# Swapping residues in a minibinder against head decoration protein

Target, head decoration protein: MSSRQDFAPKLVGTTGQVTFEFLGELAVGETISTEVVTAAVYSGTDAAPSALIDGAAASSGTQVTQALTGGEEGVIYKLTCTITTSAGNTLVKTGFLAVIPDLP

Starting binder: SKRRYAIYVSKNGNELFLEFDGNILQLMGTDFDEKIIEQVLELLPDLLKDFSEEKLEKFFEKAVEMFRENGIEDVEYEEEEE

Folding the sequences together gives this model.
Amino acid sequence: MSSRQDFAPKLVGTTGQVTFEFLGELAVGETISTEVVTAAVYSGTDAAPSALIDGAAASSGTQVTQALTGGEEGVIYKLTCTITTSAGNTLVKTGFLAVIPDLP
Amino acid sequence: SKRRYAIYVSKNGNELFLEFDGNILQLMGTDFDEKIIEQVLELLPDLLKDFSEEKLEKFFEKAVEMFRENGIEDVEYEEEEE
């Protein structure tokens, strides 16, 4: 992928939202048909990492957004976004995320 | 009043994004160099243990140095007040 993921949504009173950008991986006219974001523990302890995922993923244009909630401080999560496209392709993007305590 | 830190890198058409937005630290990118991703992840335990703004600044400074030491010329670092 060659495009930057420049936006992080601001969510009042919540832990945030992540965006996966597929523009560089989609052909002209190719659209997102299905999207799923999952979470797993990369490092640290969380017996239920799926609780980080707040509701269903959503797609808009070439982007998938996923609201997040909770998360254990000090845990590094691996997020995996899997899409299927209008051309029958399956594409996957990953990211890593840690929830940081409020700074004093 | 939290500071945002962001590093954007690109190499061979692949991009990597490392950001702290005041609440969430994320490392995002497709198919970027796996060794470089692992090096970033190796810096995280010290930051996450006894978290502080001083450690956060040092973490981002170390990450920029690490990217440049790995021969990445296209490194863009941003720091701004939220």
């Amino acid at each position: 992928m060659s495009s930057r993921q420049d936006f992080a949504p601001k969510l009042v009173g919540t832990t945030g939202q992540v965006t996966f950008e597929f523009l560089g991986e989609l052909a002209v006219g190719e659209t997102i048909s299905t999207e799923v974001v999952t979470a797993a523990v990369y490092s640290g302890t969380d017996a239920a990492p799926s609780a980080l995922i707040d509701g269903a993923a959503a797609s808009s244009g070439t982007q998938v957004t996923q609201a997040l909630t909770g998360g254990e401080e000090g845990v590094i999560y691996k997020l995996t976004c899997t899409i299927t496209t209008s051309a029958g392709n399956t594409l996957v993007k990953t990211g890593f995320l840690a929830v940081i305590p409020d700074l004093p | 009043s939290k500071r945002r830190y962001a590093i954007y890198v690109s190499k061979n058409g692949n991009e990597l994004f490392l950001e702290f937005d005041g609440n969430i630290l994320q490392l995002m990118g497709t198919d970027f160099d796996e060794k470089i991703i692992e090096q970033v992840l190796e810096l995280l335990p010290d930051l996450l243990k006894d978290f502080s703004e001083e450690k956060l600044e040092k973490f981002f400074e170390k990450a920029v140095e690490m990217f440049r030491e790995n021969g990445i010329e296209d490194v863009e670092y941003e720091e701004e007040e939220e």

All structures and binding outcomes here are computer predictions, not measurements.

## D21V+E53L

Q: Binder loop residue D21 has no steady target contact, and E53, in the second helix, only grazes target L103. Is D21V+E53L a predicted upgrade?

A: No, a large predicted downgrade. The model cannot place this variant with confidence. Both swaps trade an acid for a hydrophobic side chain, but the sparse original contacts explain little, and neither can be blamed alone.

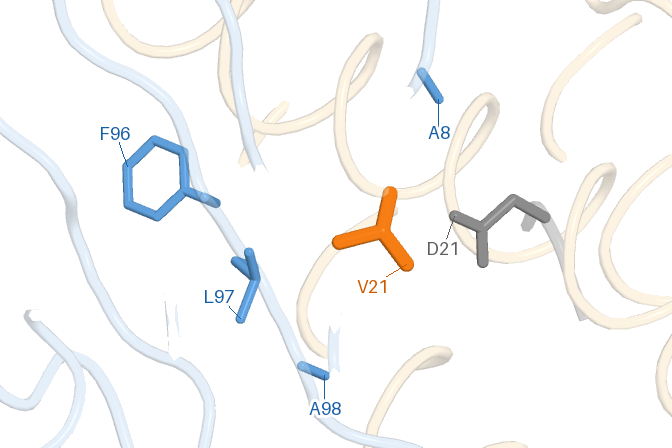
D21V laid onto the earlier pose near target F96, L97 and A98, with the old side chain gray, the new one orange and target residues blue. In every panel, a dashed line is a polar contact in that particular model; the text counts only contacts that most of the models share.

## F17L

Q: F17, in the binder's second strand, has no lasting contact with the target. Say we engineer in F17L: is the prediction gain, loss or no real change?

A: No real change is predicted. Leucine makes no steady contact either, and probably preserves enough hydrophobic character to stand in for the ring.

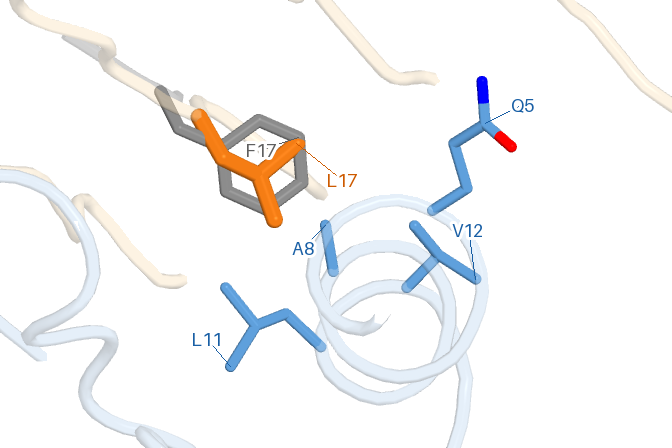
F17L with target A8, L11 and V12.

## Y8L+L41F

Q: Y8, in the binder's first strand, rests against target R4. L41, in its first helix, meets target Y42 and F96. Can I order Y8L+L41F without expecting to lose binding?

A: No, predicted binding drops sharply, and no reliable pose emerges. Removing the ring beside the target's arginine could hurt, as could crowding its two aromatics, but this pair cannot separate those ideas.

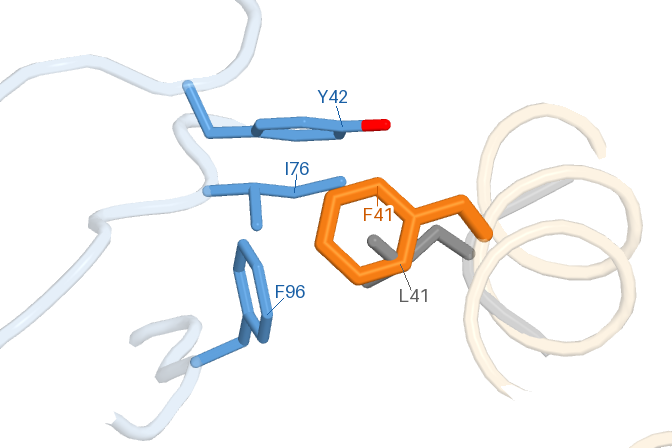
L41F laid onto the earlier pose, with target Y42, I76 and F96.

## L48F

Q: L48, in the binder's first helix, nestles against target G74, I76 and A98. Does L48F sacrifice predicted binding strength?

A: Yes, predicted strength is sacrificed. The ring keeps those partners and reaches target I100, but the binder shifts. Its N23 loses a backbone hydrogen bond to target I100, and its E76 loses a salt bridge to target R4. The extra bulk seems to fit poorly.

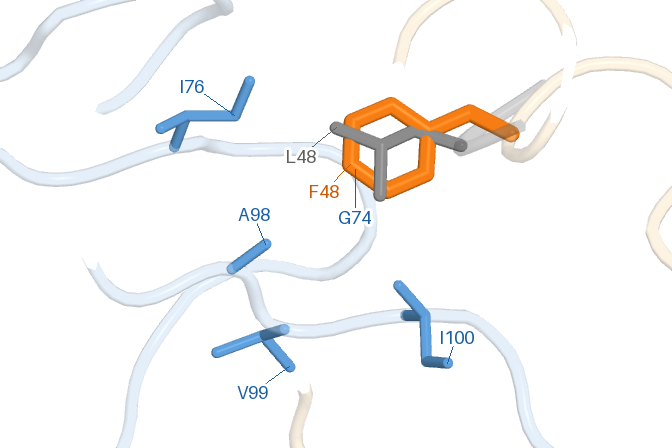
L48F with target G74, I76, A98 and I100.

## N14D

Q: N14, in the binder's second strand, holds no steady contact with the target. After N14D, is this a worse binder in the model than the running best?

A: No, it is predicted to bind about the same. The aspartate finds no partner. Binder Y8 moves from target R4 to A8, and binder E76 and E78 lose their salt bridges to R4, suggesting that those bridges contribute little.

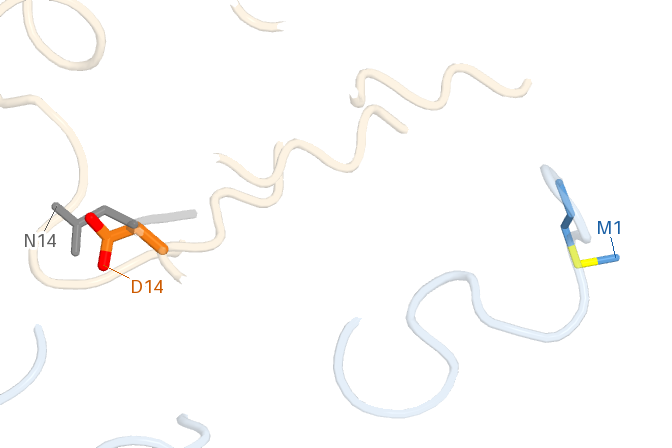
N14D with target M1.

## L48A

Q: Binder L48 covers target G74, I76 and A98. Is L48A an upgrade in the model?

A: No, a predicted downgrade. Of those partners, alanine reaches only G74, although binder P45 now touches target I76. A methyl group probably leaves this hydrophobic patch underfilled.

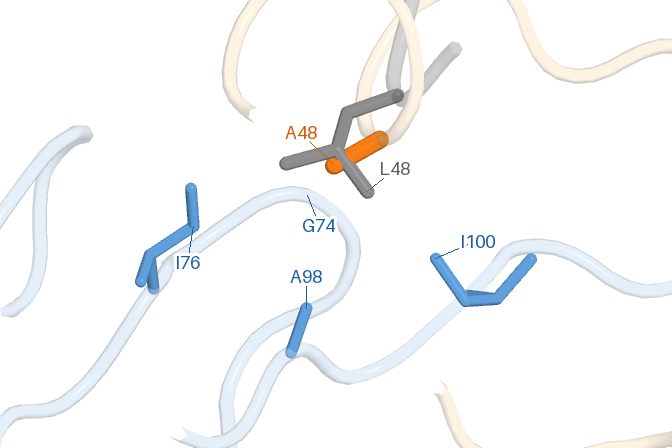
L48A with target G74, I76, A98 and I100.

## G13E+L44N

Q: Binder loop residue G13 brushes target S2, while L44, in the first helix, leans on target I76. Say we build in G13E+L44N: predicted gain, loss or no real change?

A: A large predicted loss, with no dependable pose. Asparagine is a polar partner for the target's isoleucine, and replacing glycine can strain a turn. Either swap could be responsible.

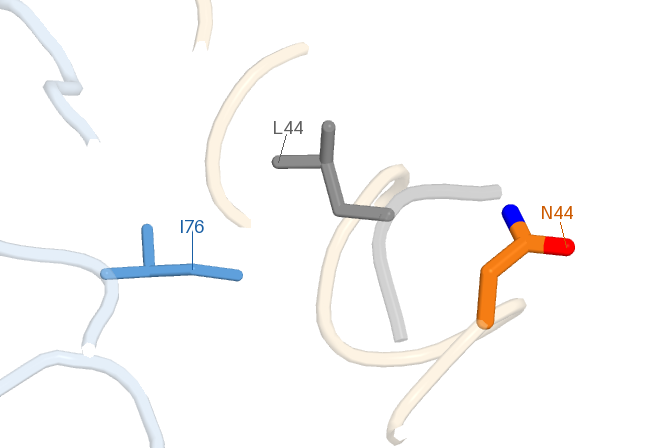
L44N laid onto the earlier pose, with target I76.

## E15P

Q: E15, in the binder's second strand, lies against target S2 and S3 and hydrogen-bonds to the backbone of S3 and R4. Can I order E15P and expect to keep binding?

A: No, binding is predicted to fall steeply, and the model settles on no convincing pose. Proline cannot reproduce glutamate's hydrogen bonding and, lacking a backbone NH, may also disrupt the binder's sheet.

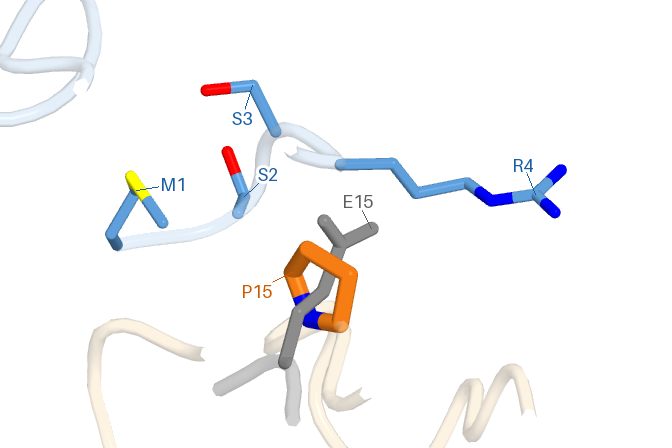
E15P laid onto the earlier pose, with target S2, S3 and R4.

## K2R

Q: K2, near the binder's N-terminus, forms a salt bridge with target D102. Does K2R sacrifice modelled binding strength?

A: No, modelled strength is about preserved. Arginine keeps the bridge, so either positive side chain appears to serve. Binder E78 lets go of target R4 at no evident cost.

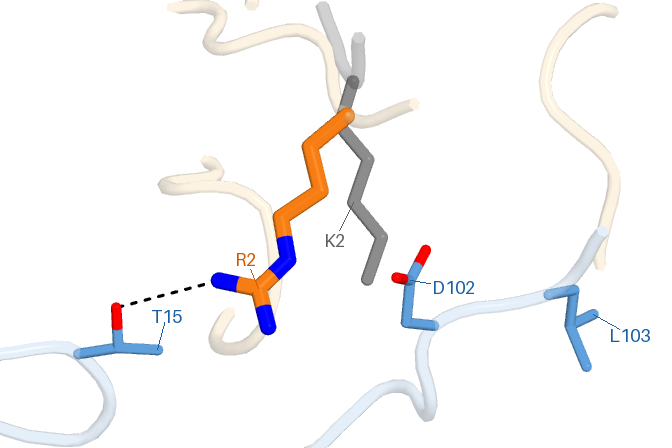
K2R with target D102 and L103.

## E19Y+P45K

Q: Neither E19, in the binder's second strand, nor P45, in its first helix, steadily touches the target. Is the binder predicted to be worse after E19Y+P45K than the running best?

A: No, it is predicted to bind better, and both swaps carry forward as the new running best. Y19 lies against target P9 and hydrogen-bonds to the backbone of target K10, while K45 meets target S43. Binder E78 loses its bridge to target R4. Engaging more target surface plausibly helps, but neither swap can be credited alone.

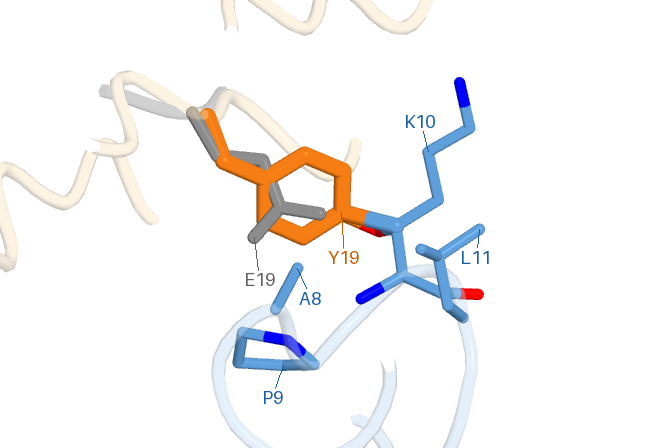
E19Y with target P9, K10 and L11.

## L48K

Q: In the running best, binder L48 still sits on target G74, I76 and A98. Is L48K a predicted upgrade?

A: No, a predicted downgrade. Lysine keeps G74 and A98 and hydrogen-bonds to the backbone of target V99, but gives up I76. Binder Y8 also picks up target F7. The additions apparently cannot repay replacing leucine with a charge on a hydrophobic patch.

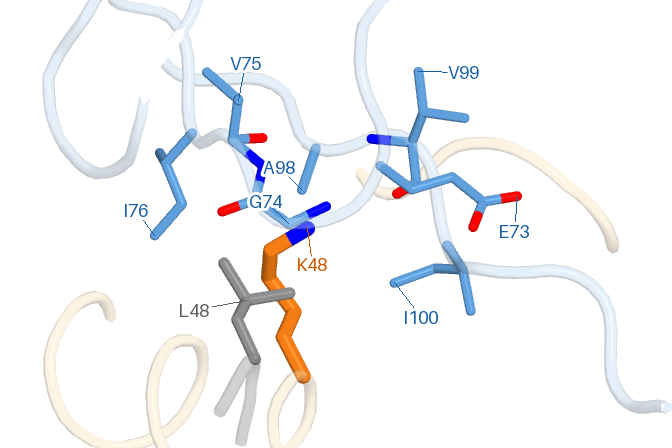
L48K with target G74, I76, A98 and V99.

## K2L+K45Y

Q: Binder K2 pairs with target D102, and binder K45 touches target S43. Say we introduce K2L+K45Y: does the model expect gain, loss or no real change?

A: It expects a heavy loss and finds no trustworthy pose. Leucine cannot form the salt bridge, and tyrosine may fit badly at position 45. Their separate effects are unknown.

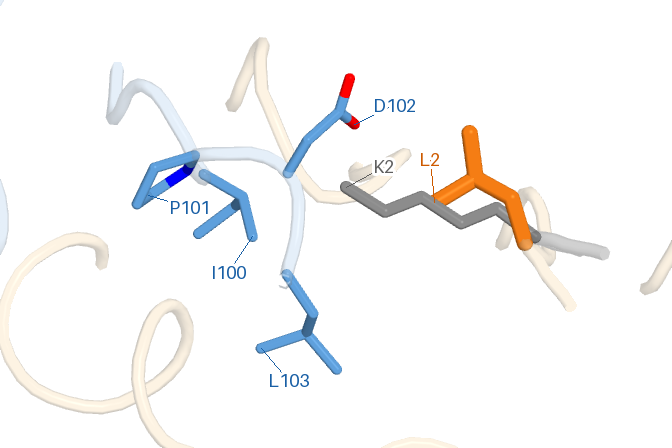
K2L laid onto the earlier pose, with target P101, D102 and L103.

## N23G+L41F

Q: Binder loop residue N23 shares a backbone hydrogen bond with target I100, and binder L41 contacts target Y42 and F96. Can I order N23G+L41F with no predicted loss of binding?

A: No, predicted binding drops a long way. Both positions keep their partners, but the pose moves and binder Q26 gains target L97. The contacts alone do not explain the drop. L41F has now appeared in two much poorer variants, which makes its bulk suspect, though glycine could also loosen the loop.

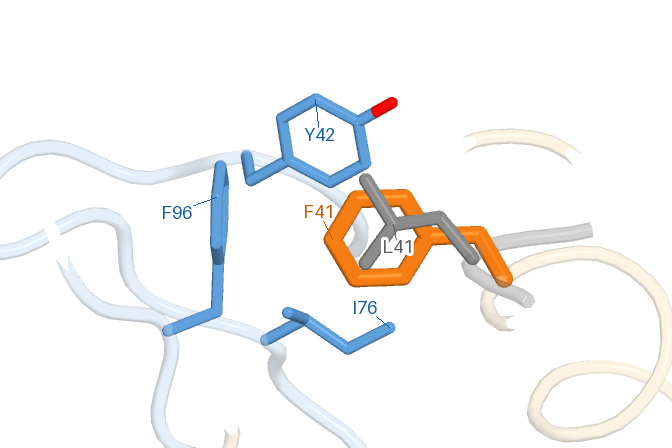
L41F with target Y42, I76 and F96.

## L48R

Q: Binder L48 fills the space over target G74, I76 and A98. Does L48R sacrifice computed binding strength?

A: Yes, computed strength is sacrificed. Arginine touches G74 and I76 and hydrogen-bonds to target S43 and the G74 backbone, but loses A98. With smaller, bulkier and positively charged replacements all faring worse, this patch seems to favor leucine's size and nonpolar shape.

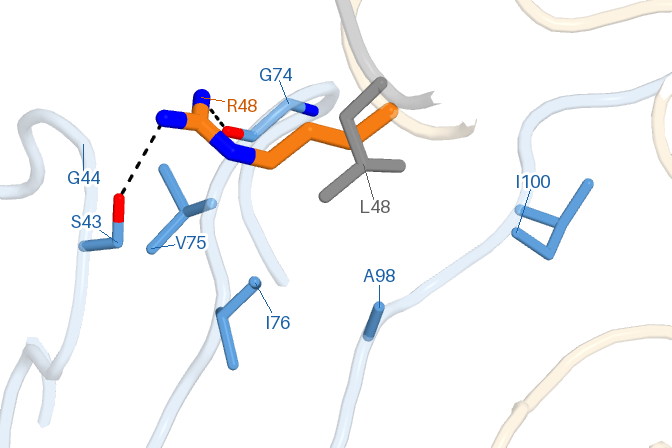
L48R with target S43, G74, I76 and A98.

## F51R

Q: F51, in a binder loop, rests on target I100. After F51R, is this a worse binder in the model than the running best?

A: No, it is predicted to bind better, and F51R joins the running best. Arginine lies along target E73 and forms a salt bridge with it, while binder L48 picks up target I100. The likely benefit is a new charge pair with the hydrophobic contact still covered.

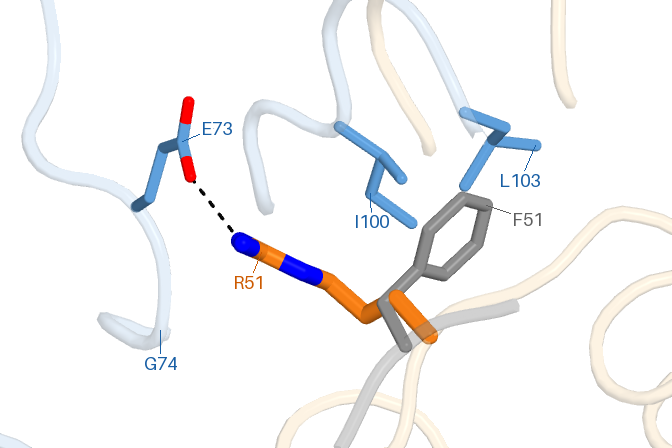
F51R with target E73 and I100.

## F17L+E82D

Q: In the running best, binder F17 now contacts target F7 and L11, while the C-terminal E82 has no steady partner. Is F17L+E82D a predicted upgrade?

A: No, more of a predicted sidegrade, so neither swap is kept. L17 retains L11 but not F7, and D82 stays unpaired. Binder N23 gains target P101, and binder I37 gains target F96. As before, position 17 seems to tolerate leucine.

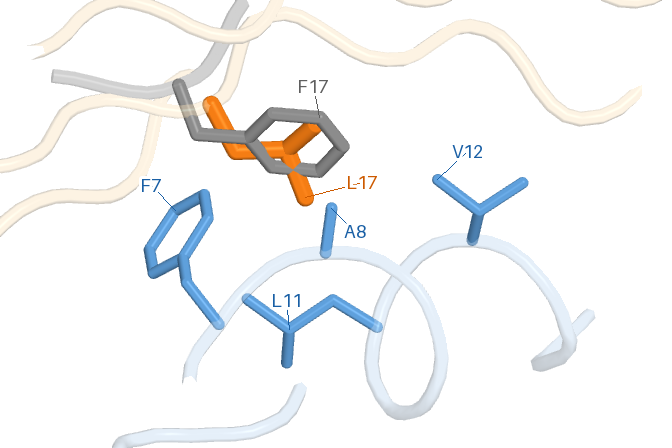
F17L with target F7 and L11.

## What this target wants from a binder

The overall best design carries E19Y+P45K+F51R. It is predicted to bind far better than the start, with a confidently modelled interface.

Final binder: SKRRYAIYVSKNGNELFLYFDGNILQLMGTDFDEKIIEQVLELLKDLLKDRSEEKLEKFFEKAVEMFRENGIEDVEYEEEEE

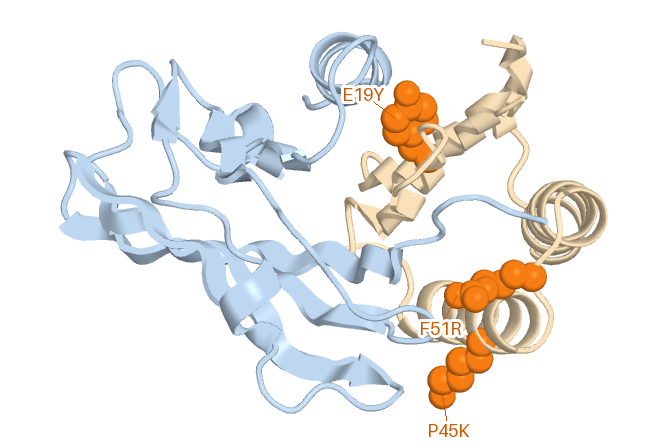
The whole final complex, with the target pale blue, the binder pale orange and side chains that differ from the start as orange spheres.

The predictions favor a binder that pairs with the target's strand edge: binder N23, L25 and L27 make backbone hydrogen bonds to target I100, A98 and F96, respectively. Alongside, leucines at binder positions 41, 44 and 48 cover the hydrophobic surface formed by target Y42, I76, F96 and A98. The evidence for leucine is strongest at 48, since 41 and 44 were changed only in paired swaps.

Around that core, the predictions favor arginine at binder 51 facing target E73, and lysine or arginine at binder 2 facing target D102. Binder Y19 and K45 are favored as a pair, although in the final model Y19 touches target L11 and K45 has no steady contact. Binder 17 accepts phenylalanine or leucine, and the salt bridges to target R4 appear dispensable.

The predictions argue against proline at binder 15 and against shrinking, enlarging or putting a positive charge on binder 48, even when that adds hydrogen bonds. More tentatively, they discourage phenylalanine at 41, a polar side chain at 44 and removing the charge at 2.